# Shaping a minibinder for a Dechloromonas DUF2185 protein

The binder covers a face of short strands, where exposed aromatic side chains lie beside a cluster of aspartates. A loop borders this face on one side, and an acidic C-terminal tail on another. The surface belongs to our target, a DUF2185 domain-containing protein from an unclassified Dechloromonas, and the binder is a helical miniprotein of 94 residues.

Target sequence: MTWLFDQAPNCATFVTRGVIESNNPILFVSHDEDDHGWQFHGTLDAQADDARIVCLSHVLEIDPTMRDLADLPHGWVAWRQDENSPWQRELAPPEAYET

Starting binder: RTLLEKQIDSLRELIAEVKDLVREAKAAGFKKKVRAFKKILEVLEDELADAEEALEANKDNPNSPEVTRMILLIQYPKIKATFYISLILAAPNQ

This is the structural model for those sequences.
Amino acid sequence: MTWLFDQAPNCATFVTRGVIESNNPILFVSHDEDDHGWQFHGTLDAQADDARIVCLSHVLEIDPTMRDLADLPHGWVAWRQDENSPWQRELAPPEAYET
Amino acid sequence: RTLLEKQIDSLRELIAEVKDLVREAKAAGFKKKVRAFKKILEVLEDELADAEEALEANKDNPNSPEVTRMILLIQYPKIKATFYISLILAAPNQ
């Protein structure tokens, strides 16, 4: 497998529990400006308690189509209505967590 | 209650929690923690304002892609904020 991400396969990511435990399709991806990390969300009703930390390579094992977002710049997000819809990419809202 | 309304409710709850953390850190004299919690509060309050605007604008179309987008944009900062709150609480009091 060709690794396309700028972050290493063992980069920690936040993933909503439903992606891991319930096969929910991923609907939202962020490539965060503050730490260049990644988030992957699969439900519209997730709460903070649903967050899990997994390595980036594990996300690619769950959903290999995430390779299509490897070029998402840091500070950007991508979202889609459902797993059969095209991704919509946009600049993320400003973050203030770096101080 | 719609999904957007539920996400707004949970965001309001998190904001209230962070306001309490600011108050507690002020009372304890932990200046760096006060600053850090206030920055989190600013992010969350900006997201709440955007979410409330989207809710009103989409009152007649609660299943629009704009609503889906806003729900997802609320979820992502809440998770990040909760993570940073944990880091701040674990940090030395200086």

The binder's third helix lies across target F14, F28 and W79 and reaches the aspartates D32, D34 and D35. Its first helix meets the target loop from L44 to Q47, and its second meets the tail from P93 to Y97.

Structures and outcomes here are all computed, not measured, with each change in binding reflecting how a structure prediction model rates the interface. Every candidate is made from the best design so far, called the template, and compared with it. Mutations always refer to the binder.

## 1. Q7H

What happens when Q7H puts a ring on the first helix? Predicted binding is weaker. Binder Q7 hydrogen-bonds to the backbone of target L44 and A46, whereas histidine keeps the L44 bond, loses the A46 bond and rests against D45. The stiffer side chain probably bridges this loop less well, and the template stays as it is.

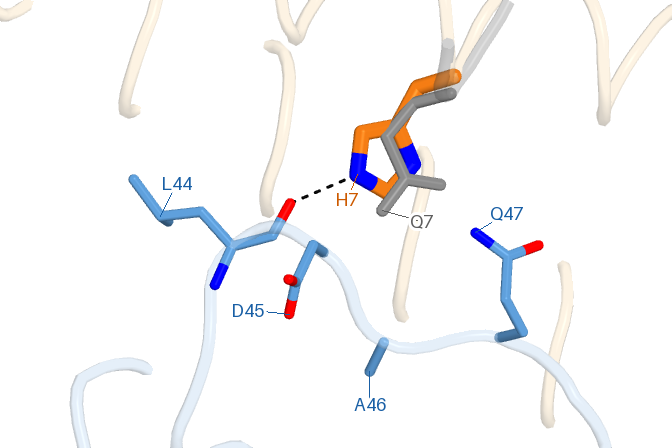
Q7H, with the old side chain in gray, the new one in orange, and target L44, D45, A46 and Q47 in blue. The close-ups each come from a single predicted structure, whose polar contacts are dashed; the text counts only contacts that most of the models share.

## 2. Y76R

How does the third helix take Y76R, a charge in place of an aromatic ring? The mutation is expected to help. Tyrosine lies against target F28, S30, Q39 and P93. Arginine still touches F28, but also forms salt bridges with D32 and E95 and hydrogen bonds with S30 and the P93 backbone. Its positive tip seems well suited to this acidic site, and the candidate becomes the template.

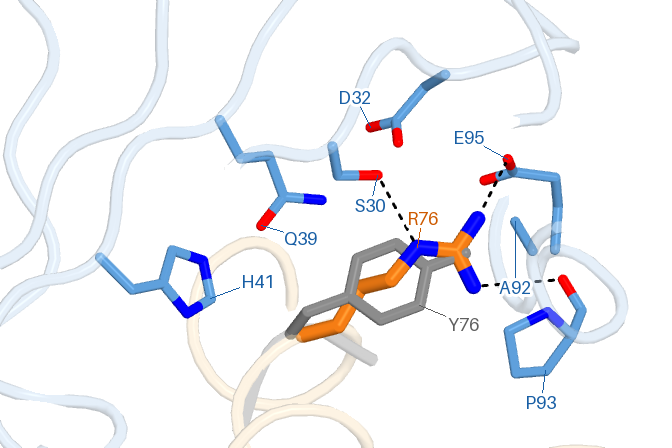
Y76R among target S30, D32, Q39, P93 and E95.

## 3. Q7H

With binder R76 in place, what does Q7H do? Predicted binding is now much weaker. In this template the glutamine bonds to target Q47 as well as the backbone of L44 and A46, and histidine retains only the L44 bond. Having more to lose may account for the larger penalty. The binder keeps Q7.

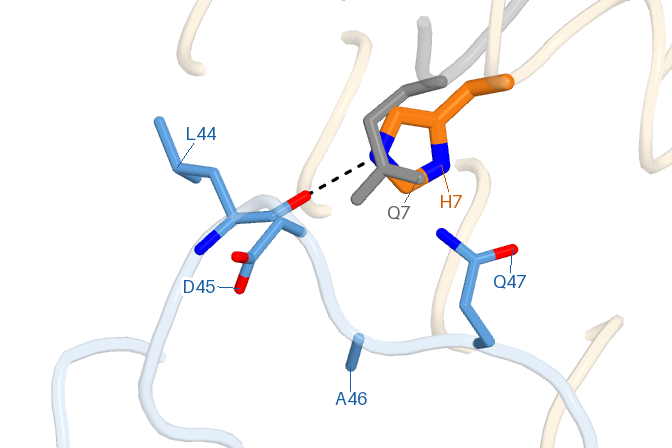
Q7H beside target L44, D45, A46 and Q47.

## 4. Q75F + I79L

What should we expect from Q75F + I79L, both on the third helix? The pair is expected to hurt considerably. Phenylalanine contacts target H41, L44 and A46, but cannot make glutamine's hydrogen bonds to the backbone of T43 and A46. Leucine keeps the same neighbours as isoleucine. The lost bonds are a plausible cause, though neither mutation is tested alone, and both are dropped.

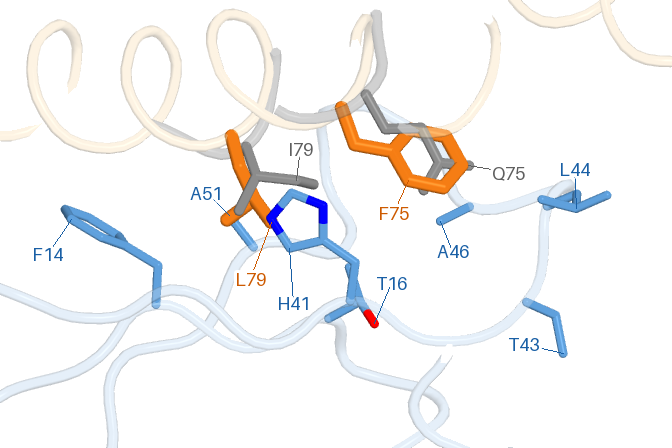
Q75F + I79L with target F14, H41, T43, L44, A46 and A51.

## 5. Y84M

Suppose Y84M trades a ring for a flexible chain: which way does the prediction move? It moves toward weaker binding. In the current template, binder Y84 touches target F14 and Y97 and hydrogen-bonds to D35. Methionine keeps only the Y97 contact, presumably because it lacks both the broad ring and the hydroxyl. Tyrosine stays.

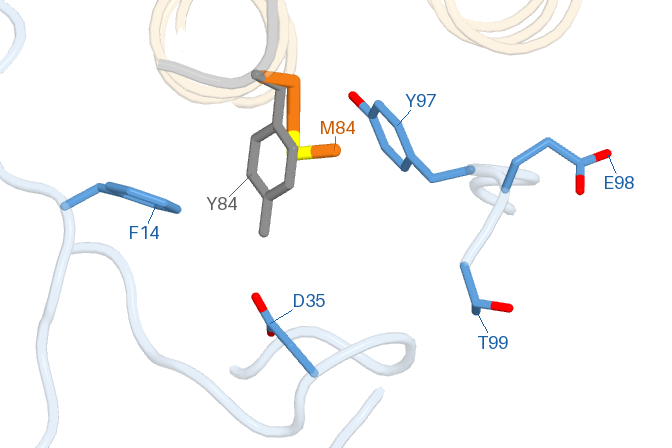
Y84M near target F14, D35 and Y97.

## 6. R69F + K80R

What comes of removing one arginine and adding another, in R69F + K80R? Predicted binding falls sharply. Phenylalanine stays against target W79 and reaches V77, but gives up the salt bridge to E90. The new arginine preserves lysine's bridges to the target aspartates and adds one to E95. Either the missing E90 bridge or the extra bulk among the aspartates could be responsible. The template is unchanged.

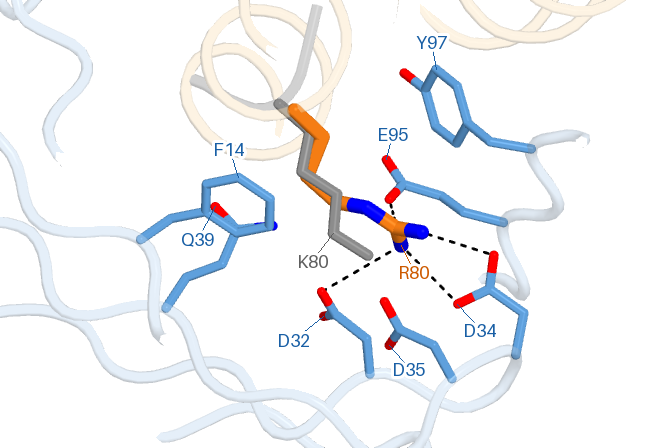
K80R amid target D32, D34, D35, E95 and Y97.

## 7. L3A + L72V

How does the design respond when L3A + L72V shortens two leucines? Its predicted binding is far weaker. Binder A3 no longer holds against target L44, and binder V72 keeps target F28 while losing L27, L44 and W79. Together they probably leave this hydrophobic patch poorly covered, although we cannot divide the cost between them. Both leucines remain.

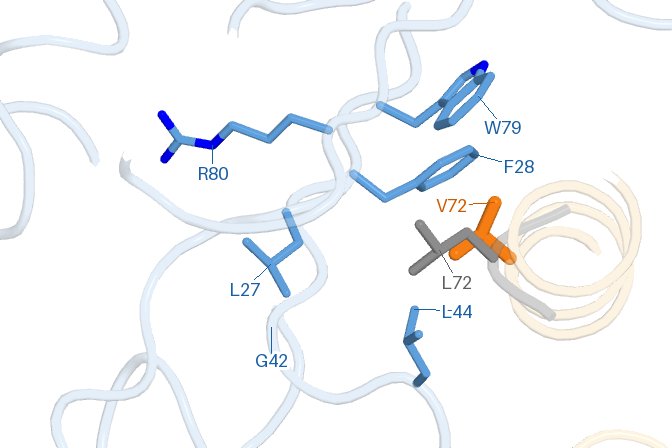
L72V facing target L27, F28, L44 and W79.

## 8. V43L + F83Y

And if V43L + F83Y makes two side chains a little larger? Predicted binding is stronger. On the second helix, leucine touches target E95 and Y97 where valine touches E95 and A96, and binder R35 and K39 gain contacts with the tail. Binder Y83 stays on target F14 but, in this model, leaves I53. A closer fit to the tail may be the reason, but neither mutation can be credited alone. Both enter the template.

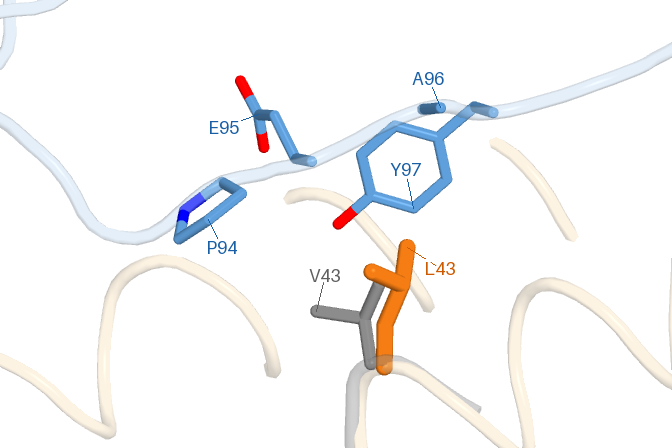
V43L alongside target P94, E95, A96 and Y97.

## 9. K80E + Y84F

What follows when K80E + Y84F reverses a charge and removes a hydroxyl? This is expected to hurt a great deal. Binder K80 forms salt bridges with target D32, D34 and D35, while glutamate loses them and brings its own negative charge close to D32. Binder F84 also loses tyrosine's contacts with target Y97 and T99. Repulsion is a likely contributor, and the pair is set aside.

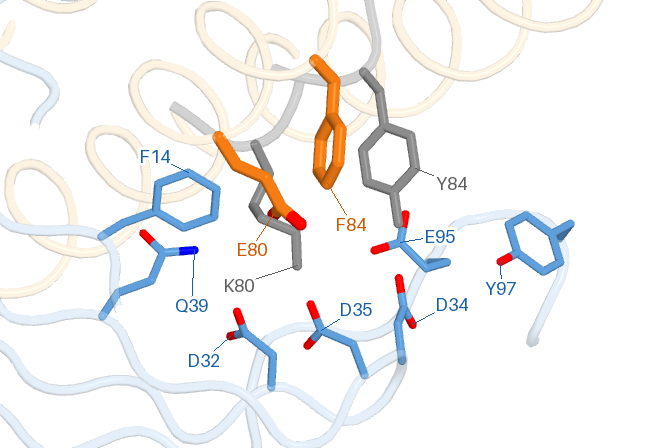
K80E + Y84F with target F14, D32, D34, D35 and Y97.

## 10. L43A

What does L43A do by leaving only a methyl group? It makes predicted binding much weaker. Leucine lies against target E95 and Y97, but alanine only grazes A96, and binder R35 and A36 lose touch with target E98. The tail appears to need a larger side chain to rest on, so the template keeps leucine.

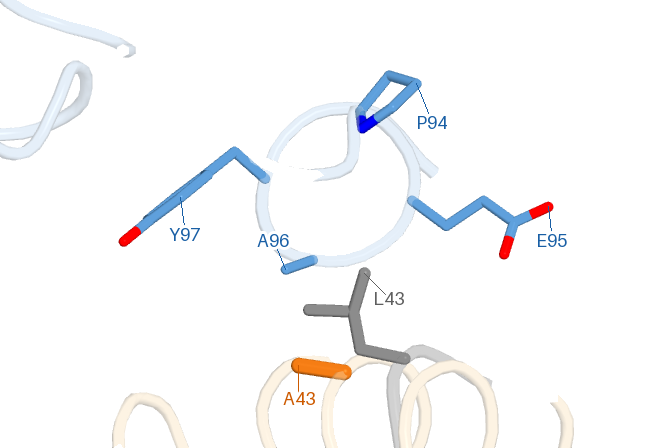
L43A opposite target E95, A96 and Y97.

## 11. Q7E + R69L

Where does Q7E + R69L, which makes the binder more negative, take us? To far weaker predicted binding. Unlike glutamine, charged glutamate cannot donate a hydrogen bond, and the bonds to the backbone of target L44 and A46 disappear. Leucine still touches target W79 and E90, but without the salt bridge. Either loss could matter, as could the shift in charge against an acidic target. Neither mutation is kept.

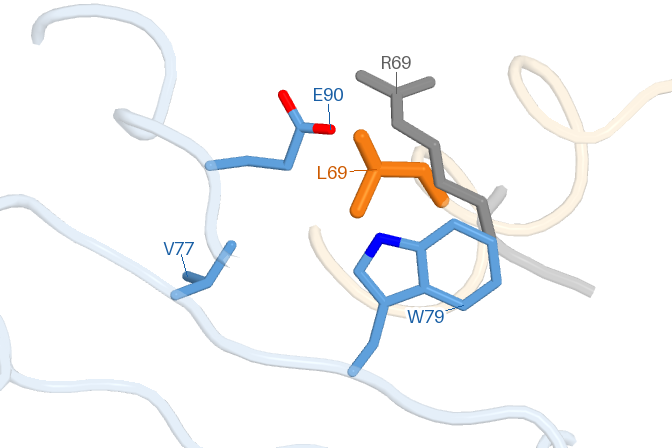
R69L next to target V77, W79 and E90.

## 12. K80F

How does an aromatic ring fare in place of lysine, with K80F? A large loss of binding is predicted. Phenylalanine touches target Y97, but the F14 contact and the salt bridges to D32, D34 and D35 are gone. No negative charge is introduced here, which suggests that simply depriving the aspartates of their partner is costly. Lysine stays.

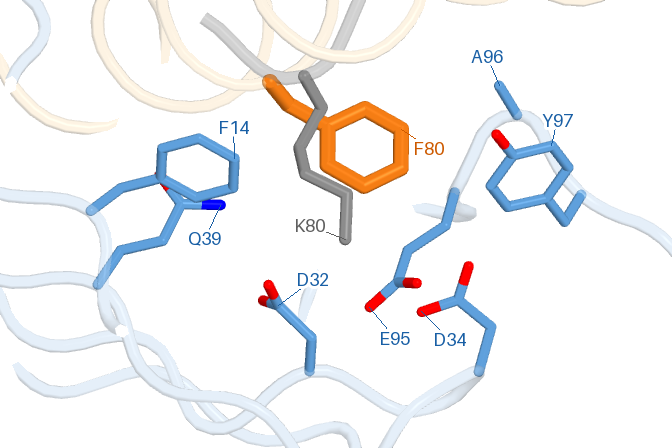
K80F near target F14, D32, D34 and Y97.

## 13. L43M + I88M

What about two methionines, L43M + I88M? Together they are expected to help. Binder M43 touches target A96 as well as E95 and Y97, and new salt bridges join binder K39 to target E98 and binder K80 to target E95. Binder I88 only brushes the end of the tail, and M88 makes no lasting contact. This points toward a better seated tail at M43, without isolating that mutation. The pair is carried forward.

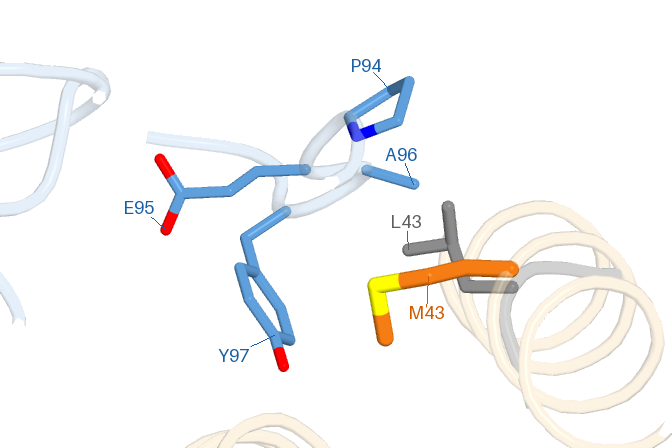
L43M against target E95, A96 and Y97.

## 14. S10H

Back on the first helix, what is the effect of S10H? Predicted binding weakens. Serine hydrogen-bonds to target Q47, whereas histidine merely leans on it. A small, well placed hydroxyl seems to be worth more here than added surface, and the template retains serine.

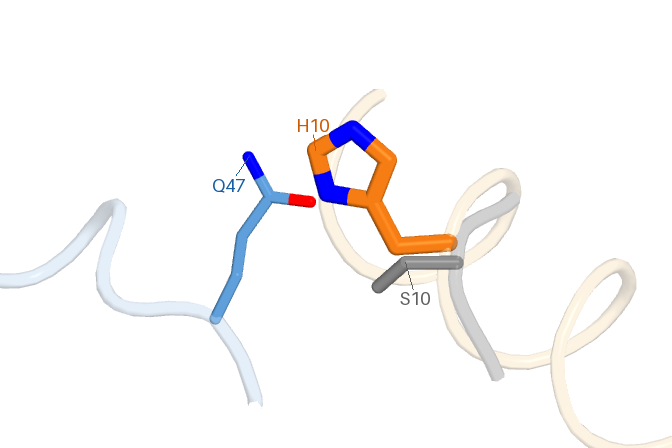
S10H beside target Q47.

## 15. R76K

What happens when R76K exchanges one positive residue for another? The exchange is expected to hurt substantially. Lysine keeps the salt bridges to target D32 and E95 and the hydrogen bond to S30, but loses the bond to the P93 backbone and the packing against E95. Binder K80 also loses its bridge to target E95. Arginine's broad tip probably ties strand and tail together in a way that charge alone cannot, and it stays.

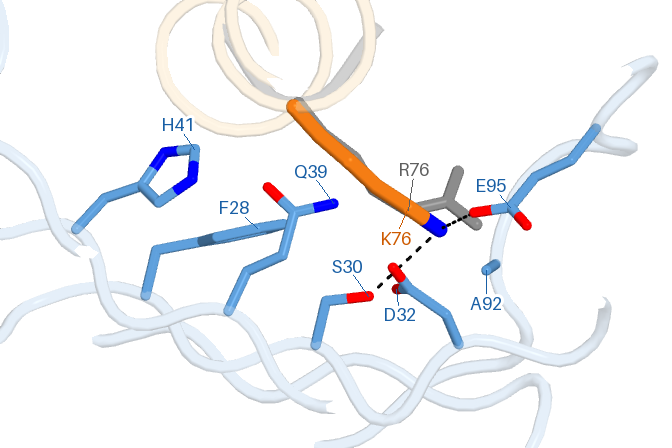
R76K among target F28, S30, D32 and E95.

## 16. R76K + I79V

How does the same lysine do in company, as R76K + I79V? Predicted binding is weaker than the template's, though the drop is smaller than with R76K alone. Lysine now bridges to target D32 but not E95, while valine keeps isoleucine's contacts with target F14, H41 and A51. The contacts do not explain why I79V appears to soften the loss. The template stands.

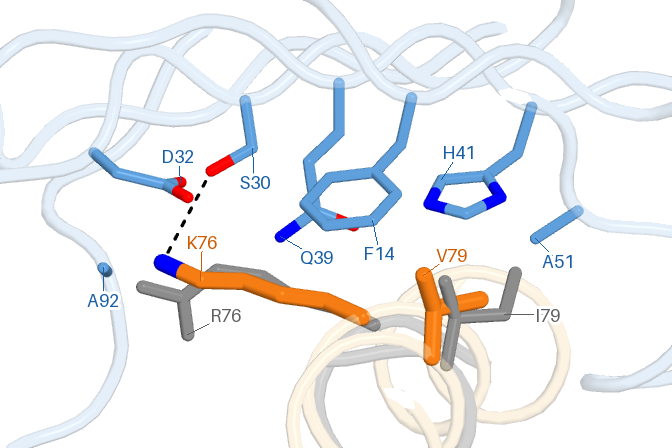
R76K + I79V with target F14, S30, D32, H41 and A51.

## 17. R76S

What if R76S makes this side chain small and neutral? Binding is predicted to be much weaker. Serine touches target F28 and finds a hydrogen bond to Q39, but arginine's links to S30, D32, P93 and E95 all vanish. It apparently lacks both the reach and the charge for this site, so arginine is retained.

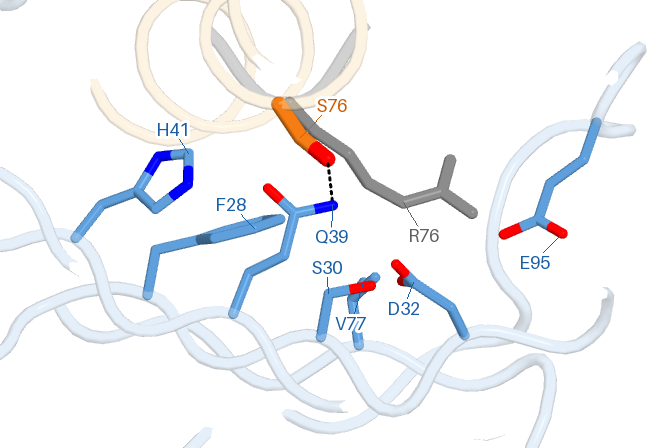
R76S near target F28, S30, D32, Q39 and E95.

## 18. Y83L

How does an aliphatic side chain compare with a ring, in Y83L? Predicted binding drops steeply. Leucine keeps tyrosine's contacts with target F14 and I53 and even adds A51, so its immediate neighbours do not explain the result. Farther away, binder R35 and K39 lose their salt bridges to target E98, and binder I40 leaves target Y97, hinting at a loosened tail. The mutation is not kept.

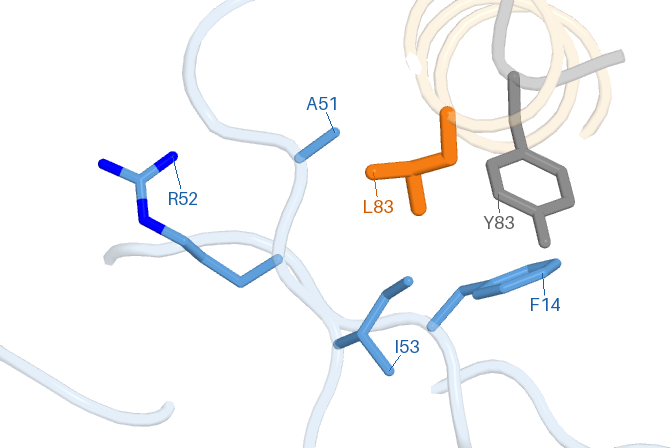
Y83L facing target F14, A51 and I53.

## The resulting design

The best design overall carries V43M + Y76R + F83Y + I88M, with position 43 changed by way of leucine. Its predicted binding is far stronger than that of the starting binder, and its interface is modelled with confidence.

Final binder: RTLLEKQIDSLRELIAEVKDLVREAKAAGFKKKVRAFKKILEMLEDELADAEEALEANKDNPNSPEVTRMILLIQRPKIKATYYISLMLAAPNQ

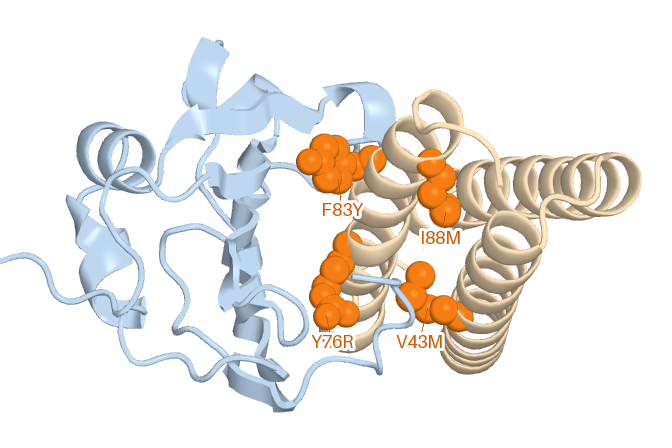
The final complex, with the target in pale blue, the binder in pale orange, and the side chains that differ from the start as orange spheres.

## What does this target want from a binder?

The predictions favor positive charge facing the target's acidic cluster. Binder position 76 does best with arginine, which links target S30 and D32 to the tail; tyrosine, lysine and serine all fall short. Binder K80 pairs with target D32, D34, D35 and E95, and binder R69 with target E90, although R69 is only ever replaced alongside another mutation.

Along the target's L44 to Q47 loop, the predictions favor neutral hydrogen-bonding side chains: binder Q7, S10 and, on less direct evidence, Q75. Hydrophobic cover comes from binder L3 and L72 around target L44 and F28, and from binder I79 and Y83 over target F14. Against the tail, the favored choices are a long nonpolar side chain at binder position 43 and tyrosine at 84.

The predictions argue against shrinking the binder's side chains at 43, or at 3 and 72 together, against removing the rings at 83 or 84, and against putting rings where polar side chains bond to the loop. They also disfavor an acidic or aromatic residue at binder position 80, where the target's aspartates appear to need a positive partner.